Interviewer: The surface this nanobody covers is a group of helices and an adjoining loop on a Sel1 repeat family protein from Erythrobacteraceae.

The target sequence is: MAAEGGLDKARTNLANMLMQGEGGPQDLAGARRWSKLALDNGDRTAAMSYIVATLTDSSADQREKQEALAILKLEVRNGNPRALALLQRLKGDG

The starting binder is: EVQLVESGGGLVQPGGSLRLSCAASGFTFNPFSYIGWVRRAPGKGEELVAYLEVLLGLTDYADSVKGRFTISADISKNTAYLQMNSLRVEDTAVYYCAKLLFLNPDDYLHWGQGTLVTVSS

Structure prediction before any mutation:
Amino acid sequence: MAAEGGLDKARTNLANMLMQGEGGPQDLAGARRWSKLALDNGDRTAAMSYIVATLTDSSADQREKQEALAILKLEVRNGNPRALALLQRLKGDG
Amino acid sequence: EVQLVESGGGLVQPGGSLRLSCAASGFTFNPFSYIGWVRRAPGKGEELVAYLEVLLGLTDYADSVKGRFTISADISKNTAYLQMNSLRVEDTAVYYCAKLLFLNPDDYLHWGQGTLVTVSS
Repeated sequence: MAAEGGLDKARTNLANMLMQGEGGPQDLAGARRWSKLALDNGDRTAAMSYIVATLTDSSADQREKQEALAILKLEVRNGNPRALALLQRLKGDG
Repeated sequence: EVQLVESGGGLVQPGGSLRLSCAASGFTFNPFSYIGWVRRAPGKGEELVAYLEVLLGLTDYADSVKGRFTISADISKNTAYLQMNSLRVEDTAVYYCAKLLFLNPDDYLHWGQGTLVTVSS
């Protein structure tokens, strides 16, 4: 509720809490929803939260995975070092 | 009940090493966790000395400890660690383990009780 009115940080913080299971059970689907909303409203810092919540969750649907992968590639092109690290992790088994 | 319990502190000579442990209970560290080690020296404020983003394995350190301290975590044991090498007298402090909300160290979610490290000849 308080996330309306352009409070993108509140949405991103909620997504991060849901991914970590802070204050309740882990909820990757909720994390995807809140981080996507923040991203759509211009909070670019939510991009990595959305990507991580989606690409590390085998239950995310194919449309979500394709969208997250596209965003990941854009973040890599823009020089985001966390995005590069995640891409390398997803390609390498380590 | 959520707890972080630090251990491994003690008295050590300059140049020595210590390994601090931080056991979590009441919640589980997971790949999405952000973990920090904070120290409070006598008469000084808090200093975030080490930071770990578990999923990506990304770390950062305060300049004062860079090259000497190493943060790590073992999720299967629900435990974080701080390996402290080449200890100096100025490293004397109470060391706290912290779970963080995000990359911003000002957003601490949980703190432990602390473990005292004394570096003295």

What is that surface like?

Designer: It mixes hydrophobic side chains with polar and charged ones. The structures and binding changes here are computed predictions, not observations. Numbering runs sequentially along each chain, without an antibody scheme. Each design is made from, and compared with, the best so far, called the reference.

Interviewer: Give me a call on L101G: keep, cut, or indifferent?

Designer: Cut; predicted binding worsens. In CDR3, L101 rests against the target's N13, N16 and M17, and its backbone hydrogen-bonds to Q20. The variant has no reliable bound pose. Glycine removes the side chain and loosens the loop, and either could hurt.

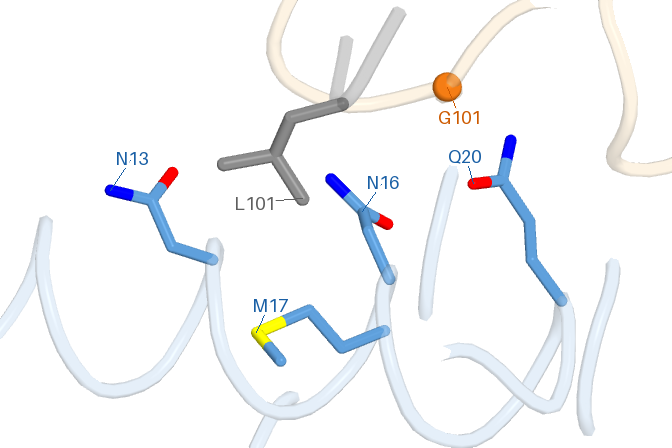
L101G is shown with the old side chain gray, the new residue orange, and target N13, N16, M17 and Q20 blue. These views use one predicted model apiece and draw its polar contacts as dashes; the text counts only contacts that most of the models share.

Interviewer: For L100E/L101F, which way does binding go?

Designer: Downward, in the prediction. Binder L100 only grazes target Q20, while L101 sits snugly beside it. Adding an acid and a bulky ring leaves the placement uncertain, and either change could be responsible.

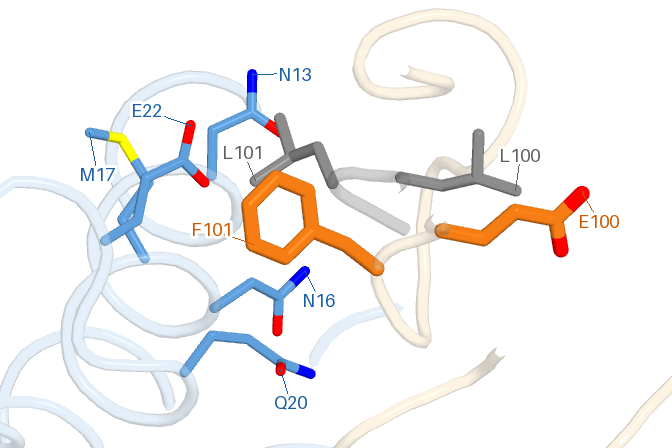
L100E/L101F appears with target N13, N16, M17, Q20 and E22.

Interviewer: How does Y34E/L56D compare with the reference?

Designer: It is predicted to underperform. Y34 in CDR1 brushes target Q20 and R82, and L56 in CDR2 lies against R82 and L86. No dependable pose emerges. Partly burying acids may cost more than the nearby arginine repays, though the two changes cannot be separated.

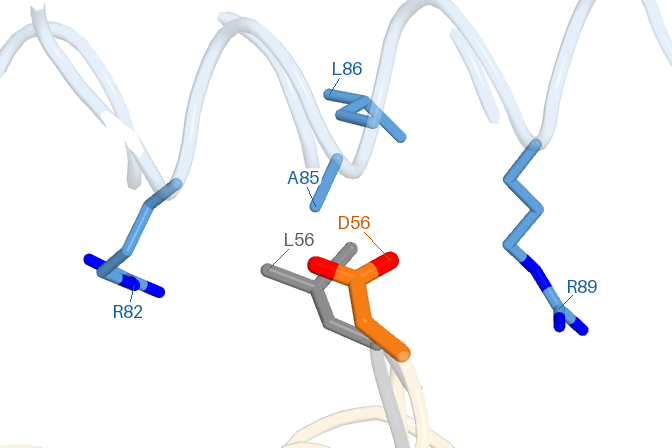
L56D is laid onto the earlier pose beside target R82, A85, L86 and R89.

Interviewer: If the reference acquires P31R, where would binding move?

Designer: Upward, the prediction says. Proline at this CDR1 position makes no lasting contact, whereas arginine hydrogen-bonds to the backbone of target T56. Its reach and hydrogen-bond donors plausibly add an anchor. P31R carries forward.

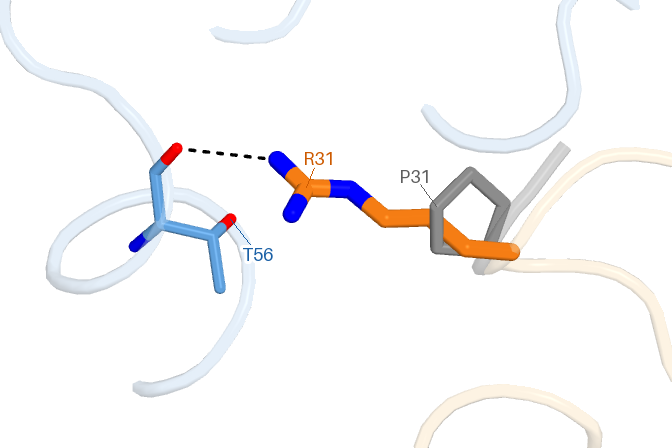
P31R is shown beside target T56.

Interviewer: Keep or cut N30S/L56E?

Designer: Cut; predicted binding falls sharply. In the reference, CDR1's N30 hydrogen-bonds to the backbone of target Q20, and binder L56 meets R82 and L86. The variant cannot be placed reliably. An acid at 56 is again suspect, but the shorter serine may contribute.

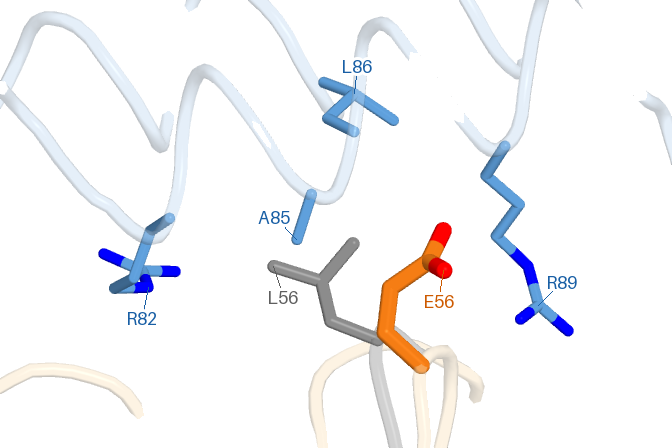
L56E is overlaid on the earlier pose with target R82, A85, L86 and R89.

Interviewer: What direction does F32V take?

Designer: Downward: modelled binding deteriorates. This CDR1 ring spreads across target M19, Q20, Q26, L28, V52 and T56. Valine is also hydrophobic but probably too small to span that patch, and no clear pose results.

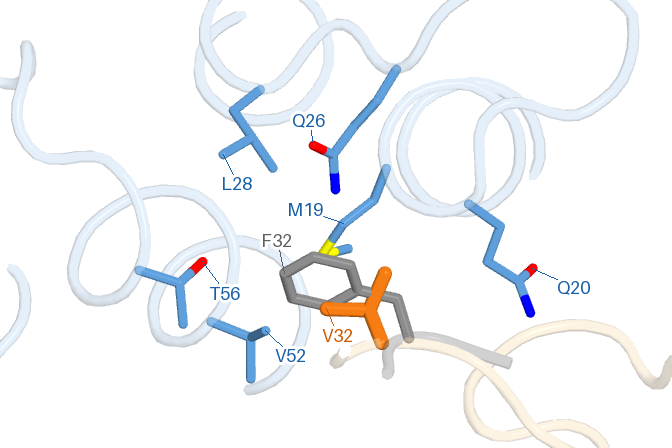
F32V appears among target M19, Q20, Q26, L28, V52 and T56.

Interviewer: Evaluate L101D against the reference.

Designer: It is expected to underperform by a wide margin. Aspartate brings a charge to where leucine nestles against target N13, N16 and M17. There is no trustworthy pose, but together with the glycine result, this suggests a need for nonpolar bulk.

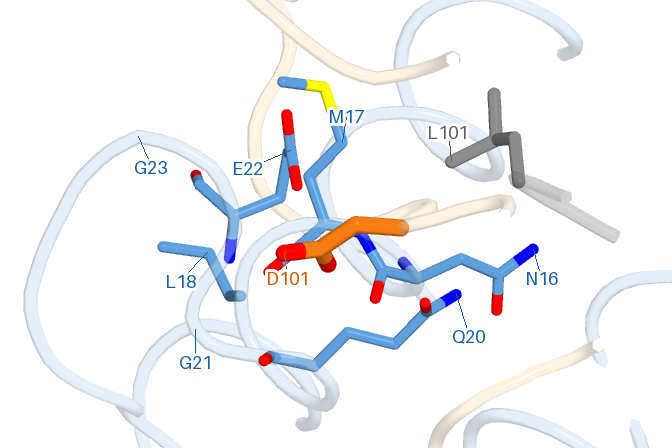
L101D is laid onto the earlier pose near target N16, M17, Q20 and E22.

Interviewer: Suppose the reference takes on D107E. What happens?

Designer: Predicted binding rises, so E107 joins the reference. The CDR3 aspartate skims target K9, and glutamate has no steady partner, so local contacts don't explain it. Elsewhere, binder F102 gains contact with target M19 and backbone hydrogen bonds to N16 and Q20. Binder N30 loses its Q20 bond, and F32 leaves target Q26 and T56. The loops may settle differently.

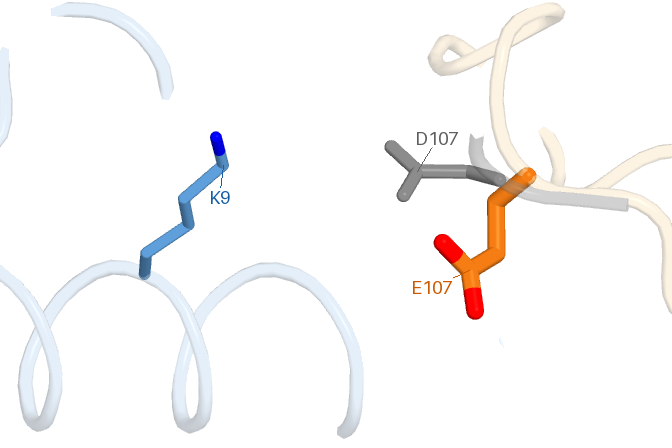
D107E is shown with target K9.

Interviewer: Your call on L55V/L101I?

Designer: Cut; computed binding is much worse. L55 in CDR2 touches target V52 and bonds through its backbone to R89, while binder L101 covers N13, N16 and M17. Both replacements branch closer to the backbone, and the pose becomes uncertain. Shape seems to matter at one or both sites.

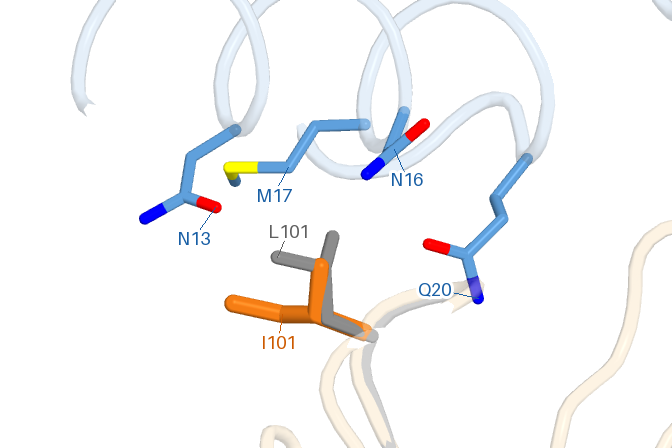
L101I appears beside target N13, N16, M17 and Q20.

Interviewer: For L58Y, indicate the direction of any change.

Designer: Downward, as modelled. This CDR2 leucine hardly reaches target R82, whereas tyrosine leans on it. Binder F32 and F102 also gain contacts with target Q26 and N16, respectively. Those gains don't explain the decline; more contact need not mean a better design.

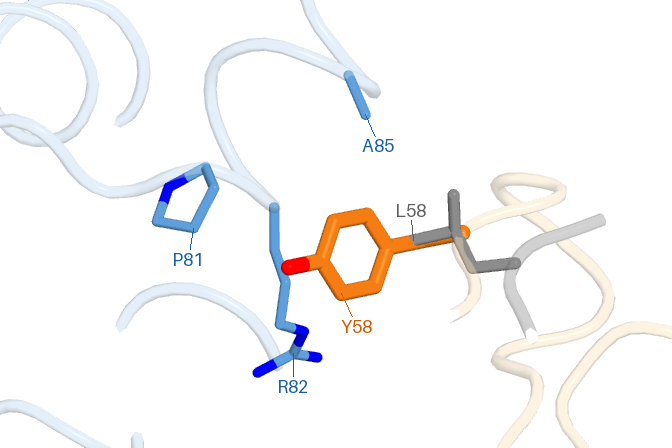
L58Y is shown with target P81, R82 and A85.

Interviewer: How does R31P/L109S measure up?

Designer: It falls far below the reference in predicted binding. Proline removes the arginine that bonds to target T56, and serine shortens the CDR3 side chain lying against target E22. No firm pose remains. Undoing P31R probably hurts, but serine's share is unknown.

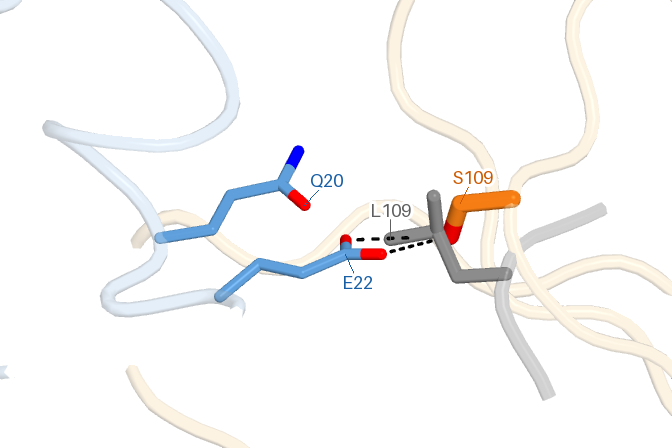
L109S appears near target Q20 and E22.

Interviewer: Where would R31Y move binding?

Designer: Steeply downward, by prediction. Tyrosine lacks arginine's charge and flexibility, and may be unable to reproduce its bond to the backbone of target T56. Without a reliable pose, that remains an inference.

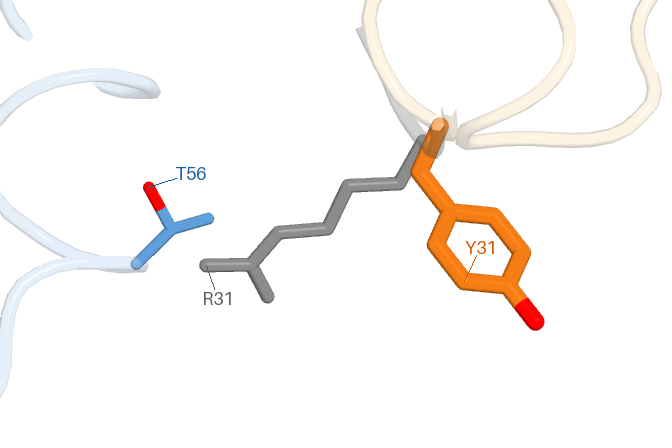
R31Y is shown beside target T56.

Interviewer: K99H: keep, cut, or indifferent?

Designer: Cut; expected binding worsens greatly. K99 in CDR3 forms a salt bridge with E22 on the target's loop. Histidine is shorter and mostly neutral, so it probably cannot sustain that pairing, and the variant's placement is unresolved.

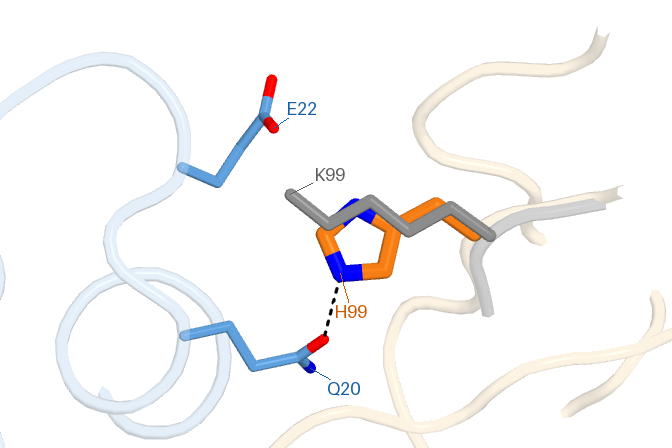
K99H appears with target Q20 and E22.

Interviewer: Which direction for L109F?

Designer: Downward: predicted binding weakens. The ring keeps leucine's contact with target E22 and adds M17. Binder N30 and L101 regain bonds to target Q20, and F32 returns to target T56. However, binder F102 loses its M19 contact and its backbone bonds to N16 and Q20, possibly a poor trade.

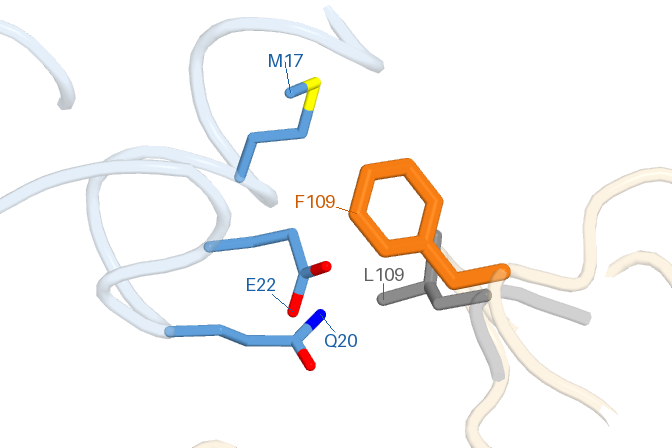
L109F is shown beside target M17, Q20 and E22.

Interviewer: Weigh F32V/Y34R against the reference.

Designer: It is predicted to do far worse. Binder F32 covers target M19, Q20, L28 and V52, and binder Y34 now hydrogen-bonds to R82. The variant has no convincing pose. Valine alone hurts an earlier reference, and an arginine near target R82 may add repulsion.

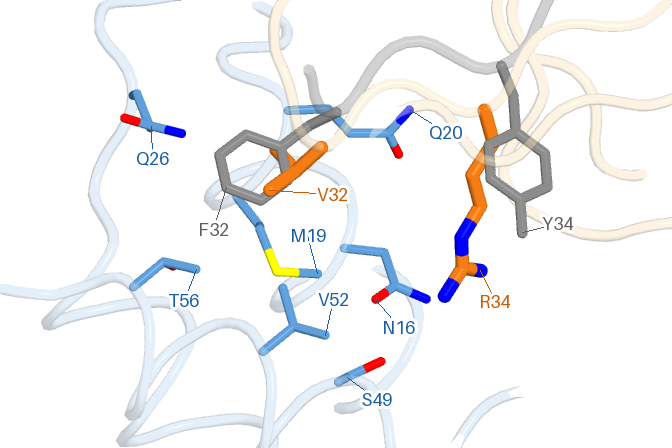
F32V/Y34R appears with target residues including N16, M19, Q20, S49 and V52.

Interviewer: If the reference acquires L56F/E107V, which way does binding move?

Designer: Strongly upward in the prediction, and both changes carry forward. Binder L56 touches target A85 and L86; phenylalanine keeps those and adds M48, V52 and R82. Binder V107 just grazes N13, where glutamate has no steady contact. Binder L58 also gains target P81, while F32 loses target L28. A ring filling a largely hydrophobic patch is a plausible explanation, but removing the charge at 107 may matter too, and neither change is isolated.

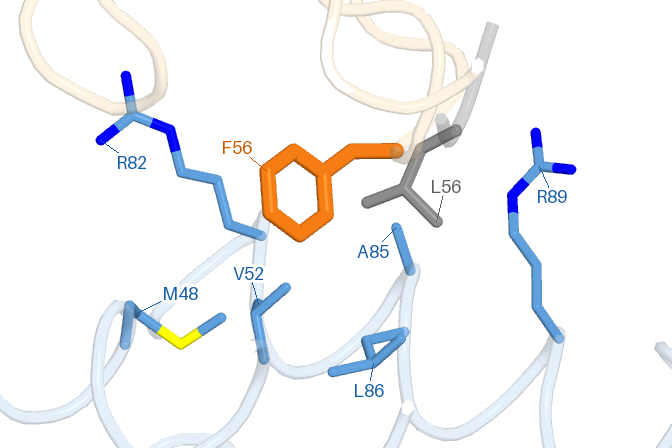
L56F is shown among target M48, V52, R82, A85, L86 and R89.

Interviewer: What is the call on G57A/L100K?

Designer: Cut; computed binding worsens. In CDR2, alanine loses glycine's faint contact with target R89. Lysine at 100 preserves the backbone bond to target Q20, but binder Y34 loses its bond to R82. That loss may contribute, and either change could cause it.

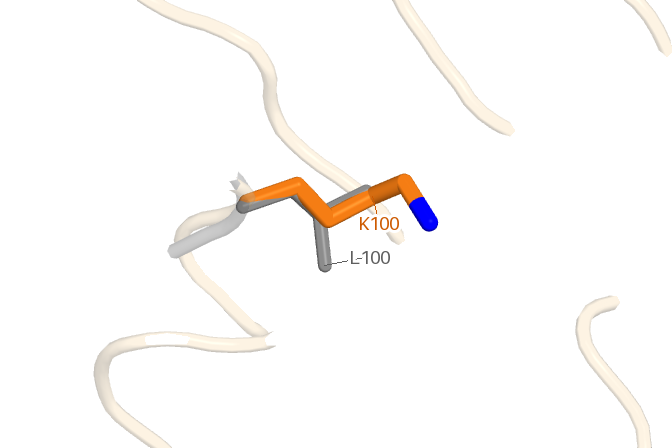
L100K is shown with no target residue close enough to draw.

Interviewer: And the direction for L103Y?

Designer: Sharply downward, as predicted. This CDR3 leucine fits against target M48, S49 and R82, and tyrosine loses S49. Binder F32 regains target L28 but stops packing against Q20, R31 loses its bond to target T56, and F56 leaves target A85. The larger ring may push neighbouring loops out of place.

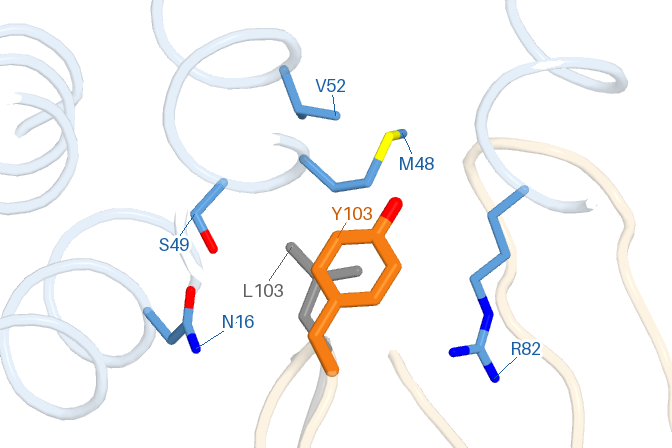
L103Y appears with target N16, M48, S49, V52 and R82.

Interviewer: Which design is best overall?

Designer: The one carrying P31R/L56F/D107V relative to the start. Its predicted binding is far better, and its interface is modelled with confidence.

Its sequence is: EVQLVESGGGLVQPGGSLRLSCAASGFTFNRFSYIGWVRRAPGKGEELVAYLEVLFGLTDYADSVKGRFTISADISKNTAYLQMNSLRVEDTAVYYCAKLLFLNPDVYLHWGQGTLVTVSS

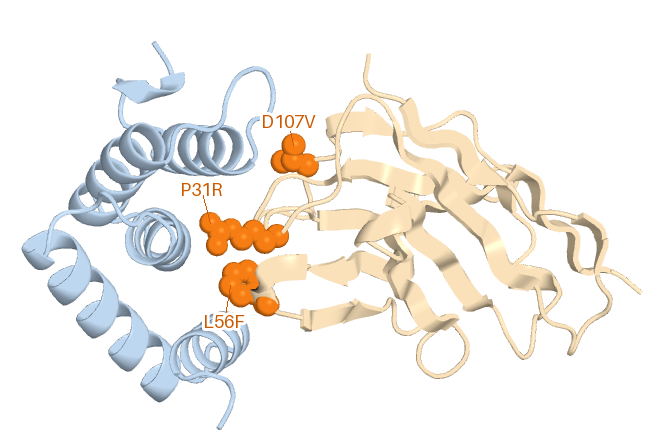
The final complex shows the target in pale blue and the binder in pale orange, with the side chains changed by P31R/L56F/D107V as orange spheres.

Interviewer: What does this target want from a binder?

Designer: The predictions favor well-fitted hydrophobic side chains against its helices. On the binder, that means phenylalanine at 32 over target M19, Q20 and V52, and at 56 over M48, V52, A85 and L86, the latter supported only alongside valine at 107. Leucine suits 101, against target N13, N16 and M17, as well as 103, against M48, S49 and R82, and 109, beside E22. Binder L55 and F102 add packing and backbone hydrogen bonds.

Around these, the predictions favor long, positive side chains: arginine at 31 for the backbone of target T56 and lysine at 99 for target E22. Binder E53 and Y34 supply polar partners for target R82.

They argue against shrinking 32, putting glycine or an acid at 101, or weakening the charge at 99, and less directly against acids at 56. Extra bulk is no general remedy either: the aromatic replacements at 31, 58, 103 and 109 all lower predicted binding.